Recognition of a plant RING-type E3 ubiquitin transferase by a minibinder

The surface covered by the binder brought together two largely helical stretches that lie far apart in the target's sequence. One presented neighboring arginines, and the other a hydrophobic patch bordered by lysine, serine and glutamate. The target was a RING-type E3 ubiquitin transferase from rosids, possibly a single domain of it, and the binder was a 65-residue design with three helices. All structures and binding effects described here were predicted by computation, and none is an experimental finding.

Target sequence: MERQKVMERGEKADVSSSSNGGGEVDVVAEMMDVIEAVGLYVGYRRTQRKECLNLVRRLKLLLPLLEEIKEIGNYKSVSSEALKTSLVNLDKALLGAKKLLKKCSCGSKIYLAMESEAVMSSFHAVYDKLNQALDDLPYDELGISVEVKEQVSLLLL

Starting binder sequence: QPYRFKDLSKEEIALLKAAFDRLVRERFGDDADDFELTDEDLDNPEDIDRFIAMNRDRIEDLRAQ

Modelled complex:
Amino acid sequence: MERQKVMERGEKADVSSSSNGGGEVDVVAEMMDVIEAVGLYVGYRRTQRKECLNLVRRLKLLLPLLEEIKEIGNYKSVSSEALKTSLVNLDKALLGAKKLLKKCSCGSKIYLAMESEAVMSSFHAVYDKLNQALDDLPYDELGISVEVKEQVSLLLL
Amino acid sequence: QPYRFKDLSKEEIALLKAAFDRLVRERFGDDADDFELTDEDLDNPEDIDRFIAMNRDRIEDLRAQ
């Protein structure tokens, strides 16, 4: 029996790369990937298409904020527990938005027709969670630019 | 009456499609054609069971016709 596996030597887990602000930069990069992925969803029912596209547009407006957070994490020592908690909440809100948009894009016609009111209530819940997570970010501690703060303020309306 | 998706006859499936078509016409008017069911849409037994449970009156009205 030939069970010859090519043994690739020297592949060790790099423990030091996962214990610093690098983990938060990776989470932000994953959030940006989620926003780009939902921007590619198609097949929305006509009755829900406007709300789906509005949510996608709002999510894309977060990209400049996420870019600044990622850049700041690369060169400043920003390690507050408030930032970590705020990023976890933002990630949860974005994943909730992705789940809702995926349901609207790929969900069954029977489900979407029967549960139309619940789907619309889910949009309100997603907006509420997103706005709360954005409101809790420590913008001043991060040094977020005025332009990005103003853009985020429009989302909180 | 318990409905089981896998035990439904072709006549019962046509009844479900008609009941669903009536639902979407009532709720969505001109947009109802966007919800036309195909055979692929009927391969989700959880959605079918929920539809039957929540729409018994509509289904029985159509059966009586």

In the starting model, acidic residues of the binder's second helix faced target R45 and R46, while phenylalanines from all three helices gathered around target I110, L112, A113 and M114. Each variant was made from the best design so far, called the baseline, and compared with it. Mutations always refer to the binder, and the residues they contact belong to the target.

The first variant, D33P, replaced an aspartate in the second helix that formed a salt bridge with target R46. Its predicted association with the target was far weaker than the baseline's, and no reliable bound arrangement emerged. Proline lacks both the charge and a backbone amide hydrogen, so it may have disturbed the helix as well as removing the ion pair.

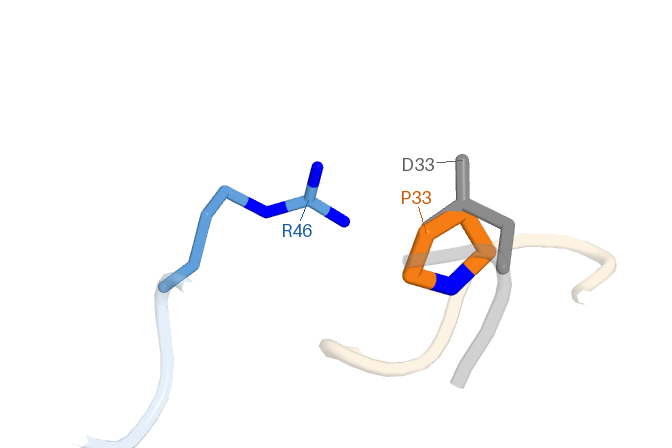
D33P near target R46, with the variant overlaid on the earlier design's pose, the old side chain gray, the new one orange and target residues blue. Dashes in these pictures mark polar contacts in a single prediction; only those that persist from model to model count as bonds in the text.

D34M changed the next residue, which paired with target R45 and R46 through salt bridges and backbone hydrogen bonds. Predicted affinity fell sharply. Methionine lay against R46 and T47 without those polar bonds, and binder D31 also lost its salt bridge to R46. A nonpolar chain seemed poorly suited to organizing this positively charged edge.

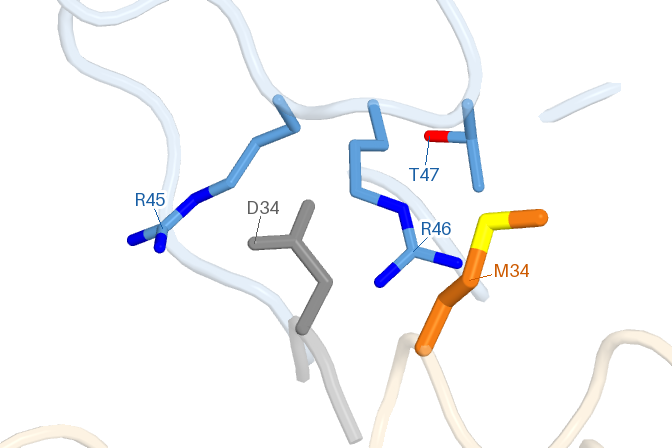
D34M with target R45, R46 and T47.

F35W enlarged a second-helix ring that rested against target R45, K109, L112 and A113. The model pointed to a probable gain in affinity. Tryptophan kept the same partners, although binder M54 lost touch with target M114. The broader indole plausibly filled the space between the hydrophobic residues and the aliphatic stems of arginine and lysine more fully. This variant became the baseline.

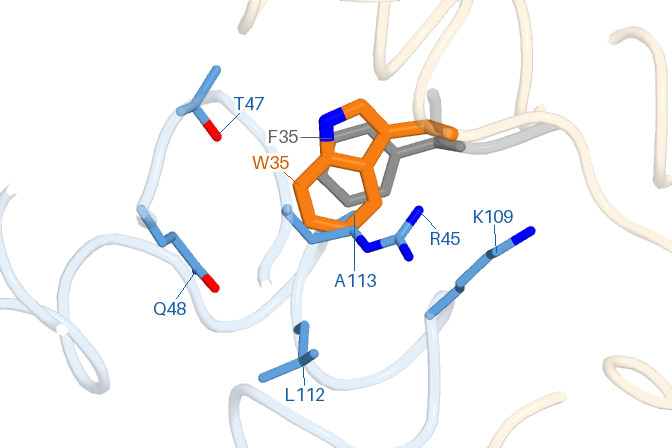
F35W among target R45, K109, L112 and A113.

W35L put an aliphatic side chain in place of that tryptophan. The mutation was predicted to disfavor binding strongly. Leucine still reached target R45 and K109 but not L112 or A113, and neighboring binder D34 lost its bonds to R45. The order of tryptophan, phenylalanine and leucine suggested that this site rewarded a large, flat side chain.

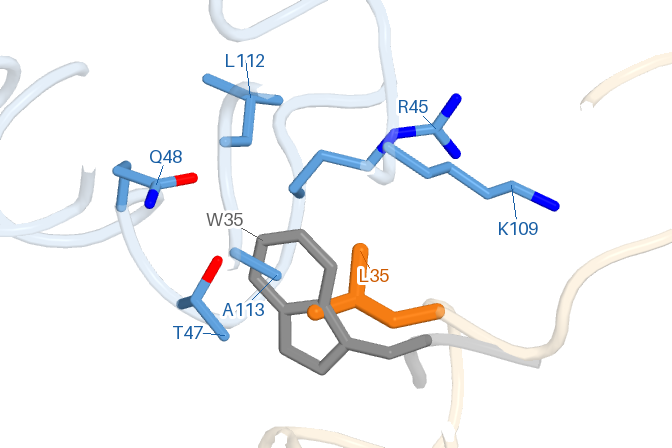
W35L among target R45, K109, L112 and A113.

V24W+R27V+F51E altered the first and third helices. V24 had grazed target A113, R27 had hydrogen-bonded to the backbone of A113 and M114, and F51 had lain against I110 and M114. Modelled binding was much weaker than in the baseline, with no dependable pose. Added bulk, a lost hydrogen-bond donor and a charge facing hydrophobic residues were all possible causes.

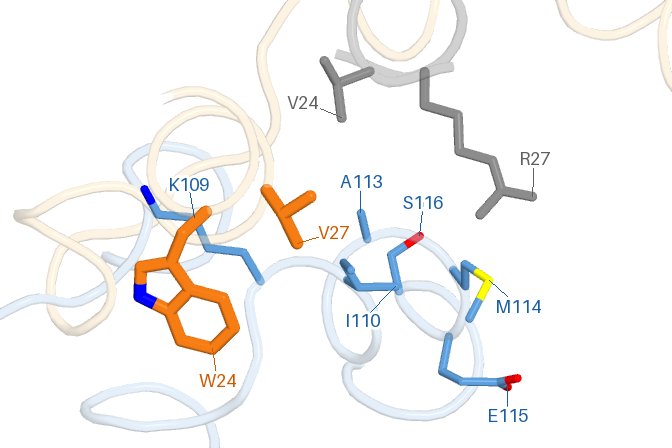
R27V and V24W overlaid on the earlier design's pose, near target A113, M114 and S116.

D41Q neutralized an aspartate in the loop before the third helix, where it touched target K109 and formed a salt bridge with it. Predicted affinity went down. Glutamine preserved the contact but not the ion pair, suggesting that the negative charge itself mattered.

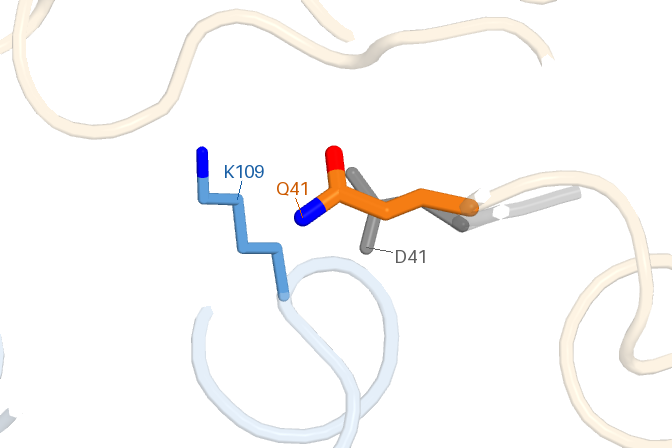
D41Q beside target K109.

F20Y+F28R+L37N changed hydrophobic residues in the first helix and the loop after the second. F20 had contacted target K109, I110 and A113, F28 had met T47, A113 and S116, and L37 had touched I110. The prediction indicated a large loss of affinity, and the binder could not be placed with confidence. Greater polarity probably undermined the hydrophobic cluster, although no single mutation could be blamed.

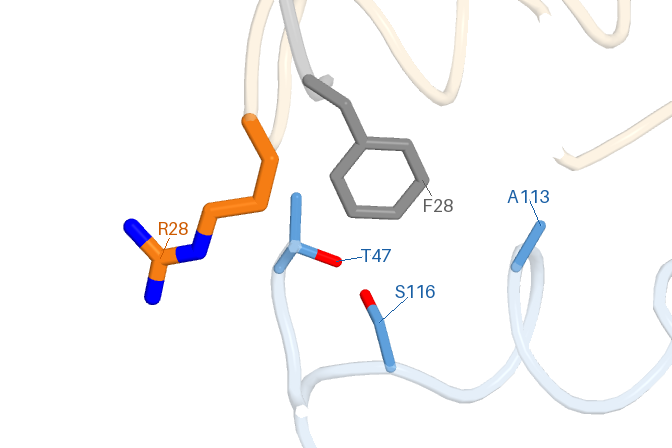
F28R overlaid on the earlier design's pose, with target T47, A113 and S116.

F28H+E36Q+L42Y combined another substitution of F28 with two loop mutations. E36 had bonded to target K109 through its backbone, and L42 had only brushed I110. Together they disfavored binding in the model. Histidine hydrogen-bonded to T47 but lost A113 and S116, Q36 kept the backbone bond, and Y42 found no stable partner. Reduced nonpolar coverage, including a lost contact between binder D47 and target I110, may have outweighed the new polar bonds.

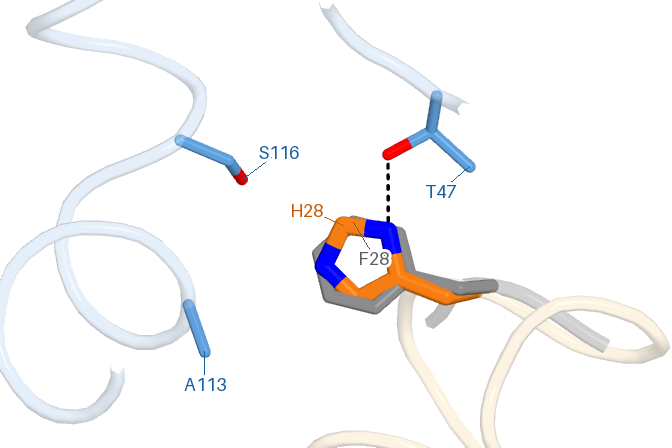
F28H with target T47, A113 and S116.

F28L+D31E+D47E changed one residue in each helix. Besides the contacts of F28, it affected D31, which paired with target R46 and touched T47, and D47, which hydrogen-bonded to S108 and lay against I110. The predicted interaction was far weaker than the baseline's. Leucine made only glancing contact, E31 exchanged its salt bridge for a backbone hydrogen bond, and E47 kept S108 but lost I110. Binder D34 also lost its salt bridge to R45. These chemically conservative changes apparently disrupted the fit when combined.

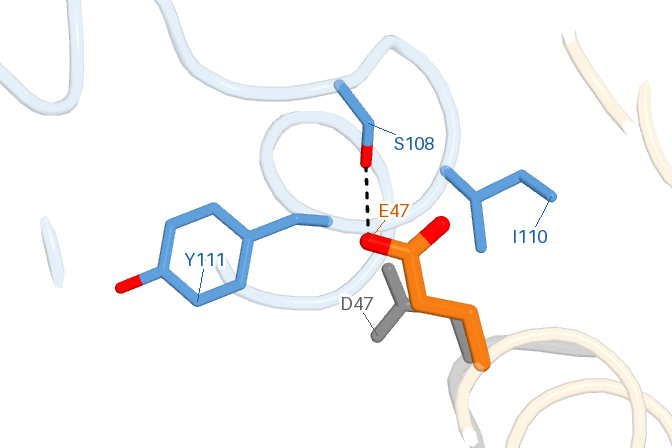
D47E with target S108, I110 and Y111.

D30N removed a charge from the loop after the first helix, at a residue that scarcely reached target R46. Predicted affinity stayed about the same, and the baseline was retained. Asparagine made equally marginal contact, so a charge merely close to the arginine seemed to contribute little.

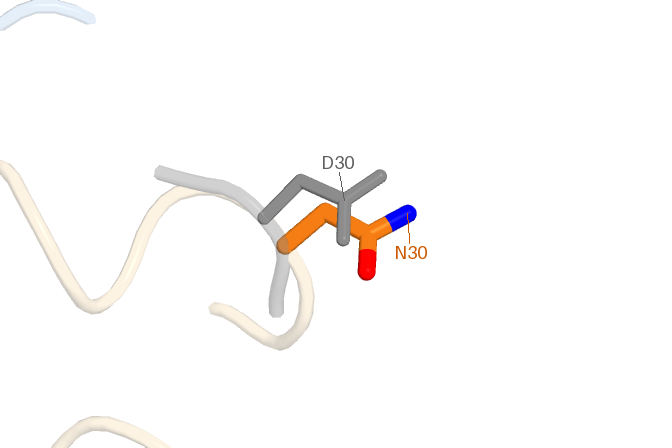
D30N, with no target residue close enough to be drawn.

D34Y introduced an aromatic ring at the aspartate that formed a salt bridge with target R45 and a hydrogen bond with the R46 backbone. The likely result, according to the model, was a loss of affinity. Tyrosine kept the backbone bond to R45 and hydrogen-bonded to R46, but the salt bridges of binder positions 31, 33 and 34 all disappeared. As with methionine, removing this carboxylate appeared to unsettle its acidic neighbors.

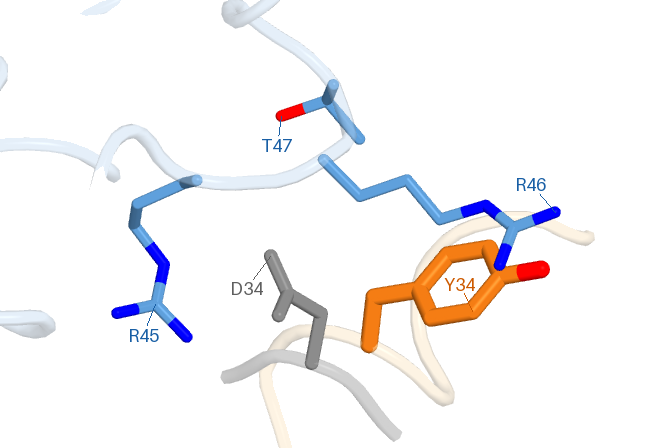
D34Y with target R45, R46 and T47.

L42W enlarged the loop leucine at the fringe of target I110. Its predicted influence on binding was roughly neutral, and it was not carried forward. Tryptophan made no lasting contact with the target, and shifts elsewhere brought no net benefit. Extra hydrophobic area evidently offered little without a surface to cover.

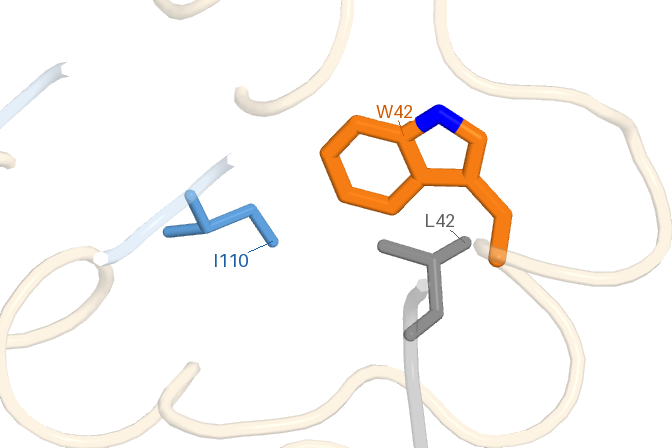
L42W near target I110.

V24A+R27K+N44H changed the first-helix valine that grazed target A113, the arginine bonded to the backbone of A113 and M114, and a loop asparagine with no steady partner. Predicted binding was stronger than in the baseline. Lysine kept the A113 bond, hydrogen-bonded to S116 and formed a salt bridge with E117. Histidine settled against S108, while alanine made no stable contact. Elsewhere, binder D41 gained a hydrogen bond to the K109 backbone, D47 reached Y111, M54 regained M114 and F28 lost T47. The wider polar network may have explained the gain, but no mutation was tested alone. All three entered the baseline.

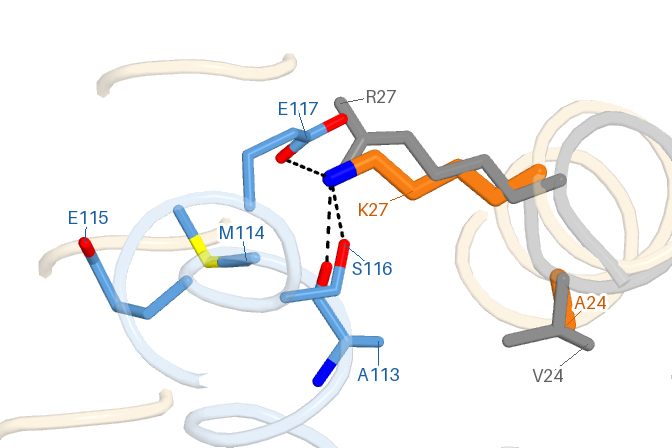
R27K and V24A with target A113, M114, S116 and E117.

F28W enlarged the first-helix ring, which now rested against target A113 and S116. Predicted affinity declined. Tryptophan kept both partners and added T47, and binder W35 gained contacts too, but D31 lost T47 and D41 lost its hydrogen bond to the K109 backbone. The contacts did not clearly explain the result, though the larger ring may have displaced its neighbors.

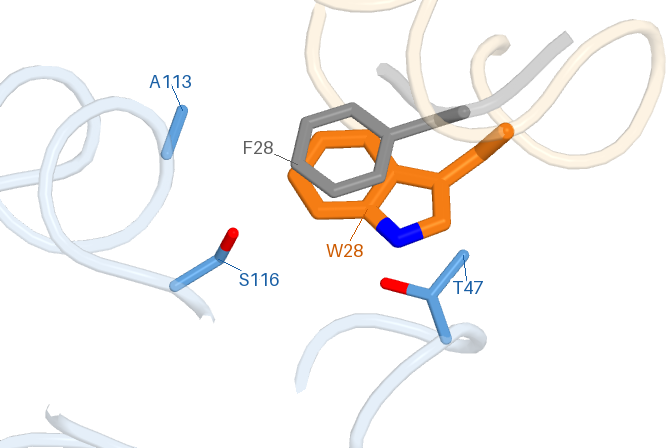
F28W with target T47, A113 and S116.

D31E+D33P+E36V changed the second-helix aspartates paired with target R46 and the loop glutamate whose backbone bonded to K109. The model suggested a probable loss of affinity. E31 retained its salt bridge and T47 contact, and V36 kept the backbone bond, but proline made no steady contact and binder D41 lost its hydrogen bond to K109. Proline was a reasonable suspect given the earlier D33P variant, although here the complex kept a defined pose.

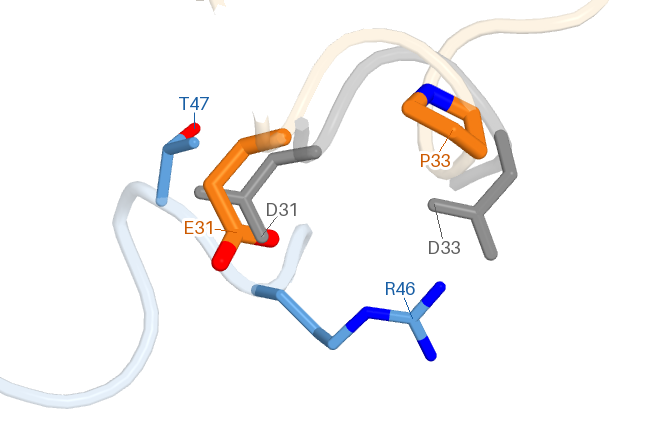
D31E and D33P with target R46 and T47.

D33N+D47E+F51I altered the aspartate paired with target R46 and two third-helix residues. D47 had contacted S108, I110 and Y111, and F51 had covered I110 and M114. The combination strongly disfavored predicted binding and yielded no trustworthy pose. A lost charge, a longer acid and a smaller hydrophobic group could each have contributed.

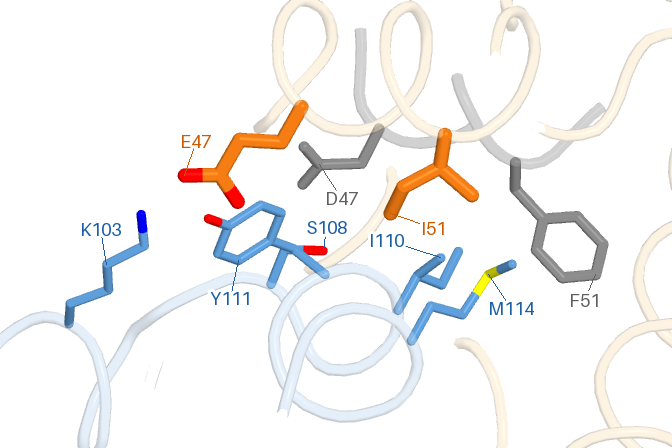
D47E and F51I overlaid on the earlier design's pose, with target S108, I110, Y111 and M114.

The best design overall was V24A+R27K+F35W+N44H. Its interface was modelled with confidence, and its predicted binding was far better than that of the starting design.

Final binder sequence: QPYRFKDLSKEEIALLKAAFDRLAREKFGDDADDWELTDEDLDHPEDIDRFIAMNRDRIEDLRAQ

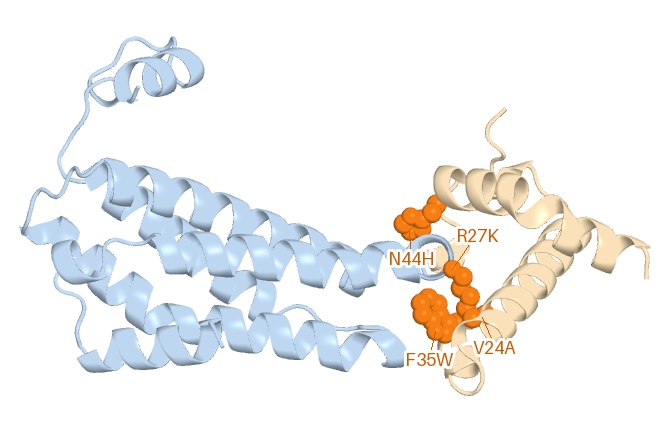
The final complex, with the target pale blue, the binder pale orange and side chains that differ from the start shown as orange spheres.

The predictions favored a binder that covered the target's hydrophobic patch and matched the charges around it. At the center, binder position 35 did best with tryptophan against target R45, K109, L112 and A113. Position 28 did best with phenylalanine, since even tryptophan was unfavorable there. Binder F20, L37, F51 and M54 completed the nonpolar cover over target I110, A113 and M114, although their individual contributions were not isolated.

Around this center, the predictions favored aspartates at binder positions 33 and 34 facing the target's arginines and at 41 facing K109. With weaker evidence, they also favored aspartates at 31 and 47, and lysine at 27 toward S116 and E117, together with A24 and H44. Positions 30 and 42 each tolerated a substitution without benefit. The changes to avoid, as modelled, were removing paired acids, placing proline at 33, shrinking the ring at 35 and making several hydrophobic contacts polar at once.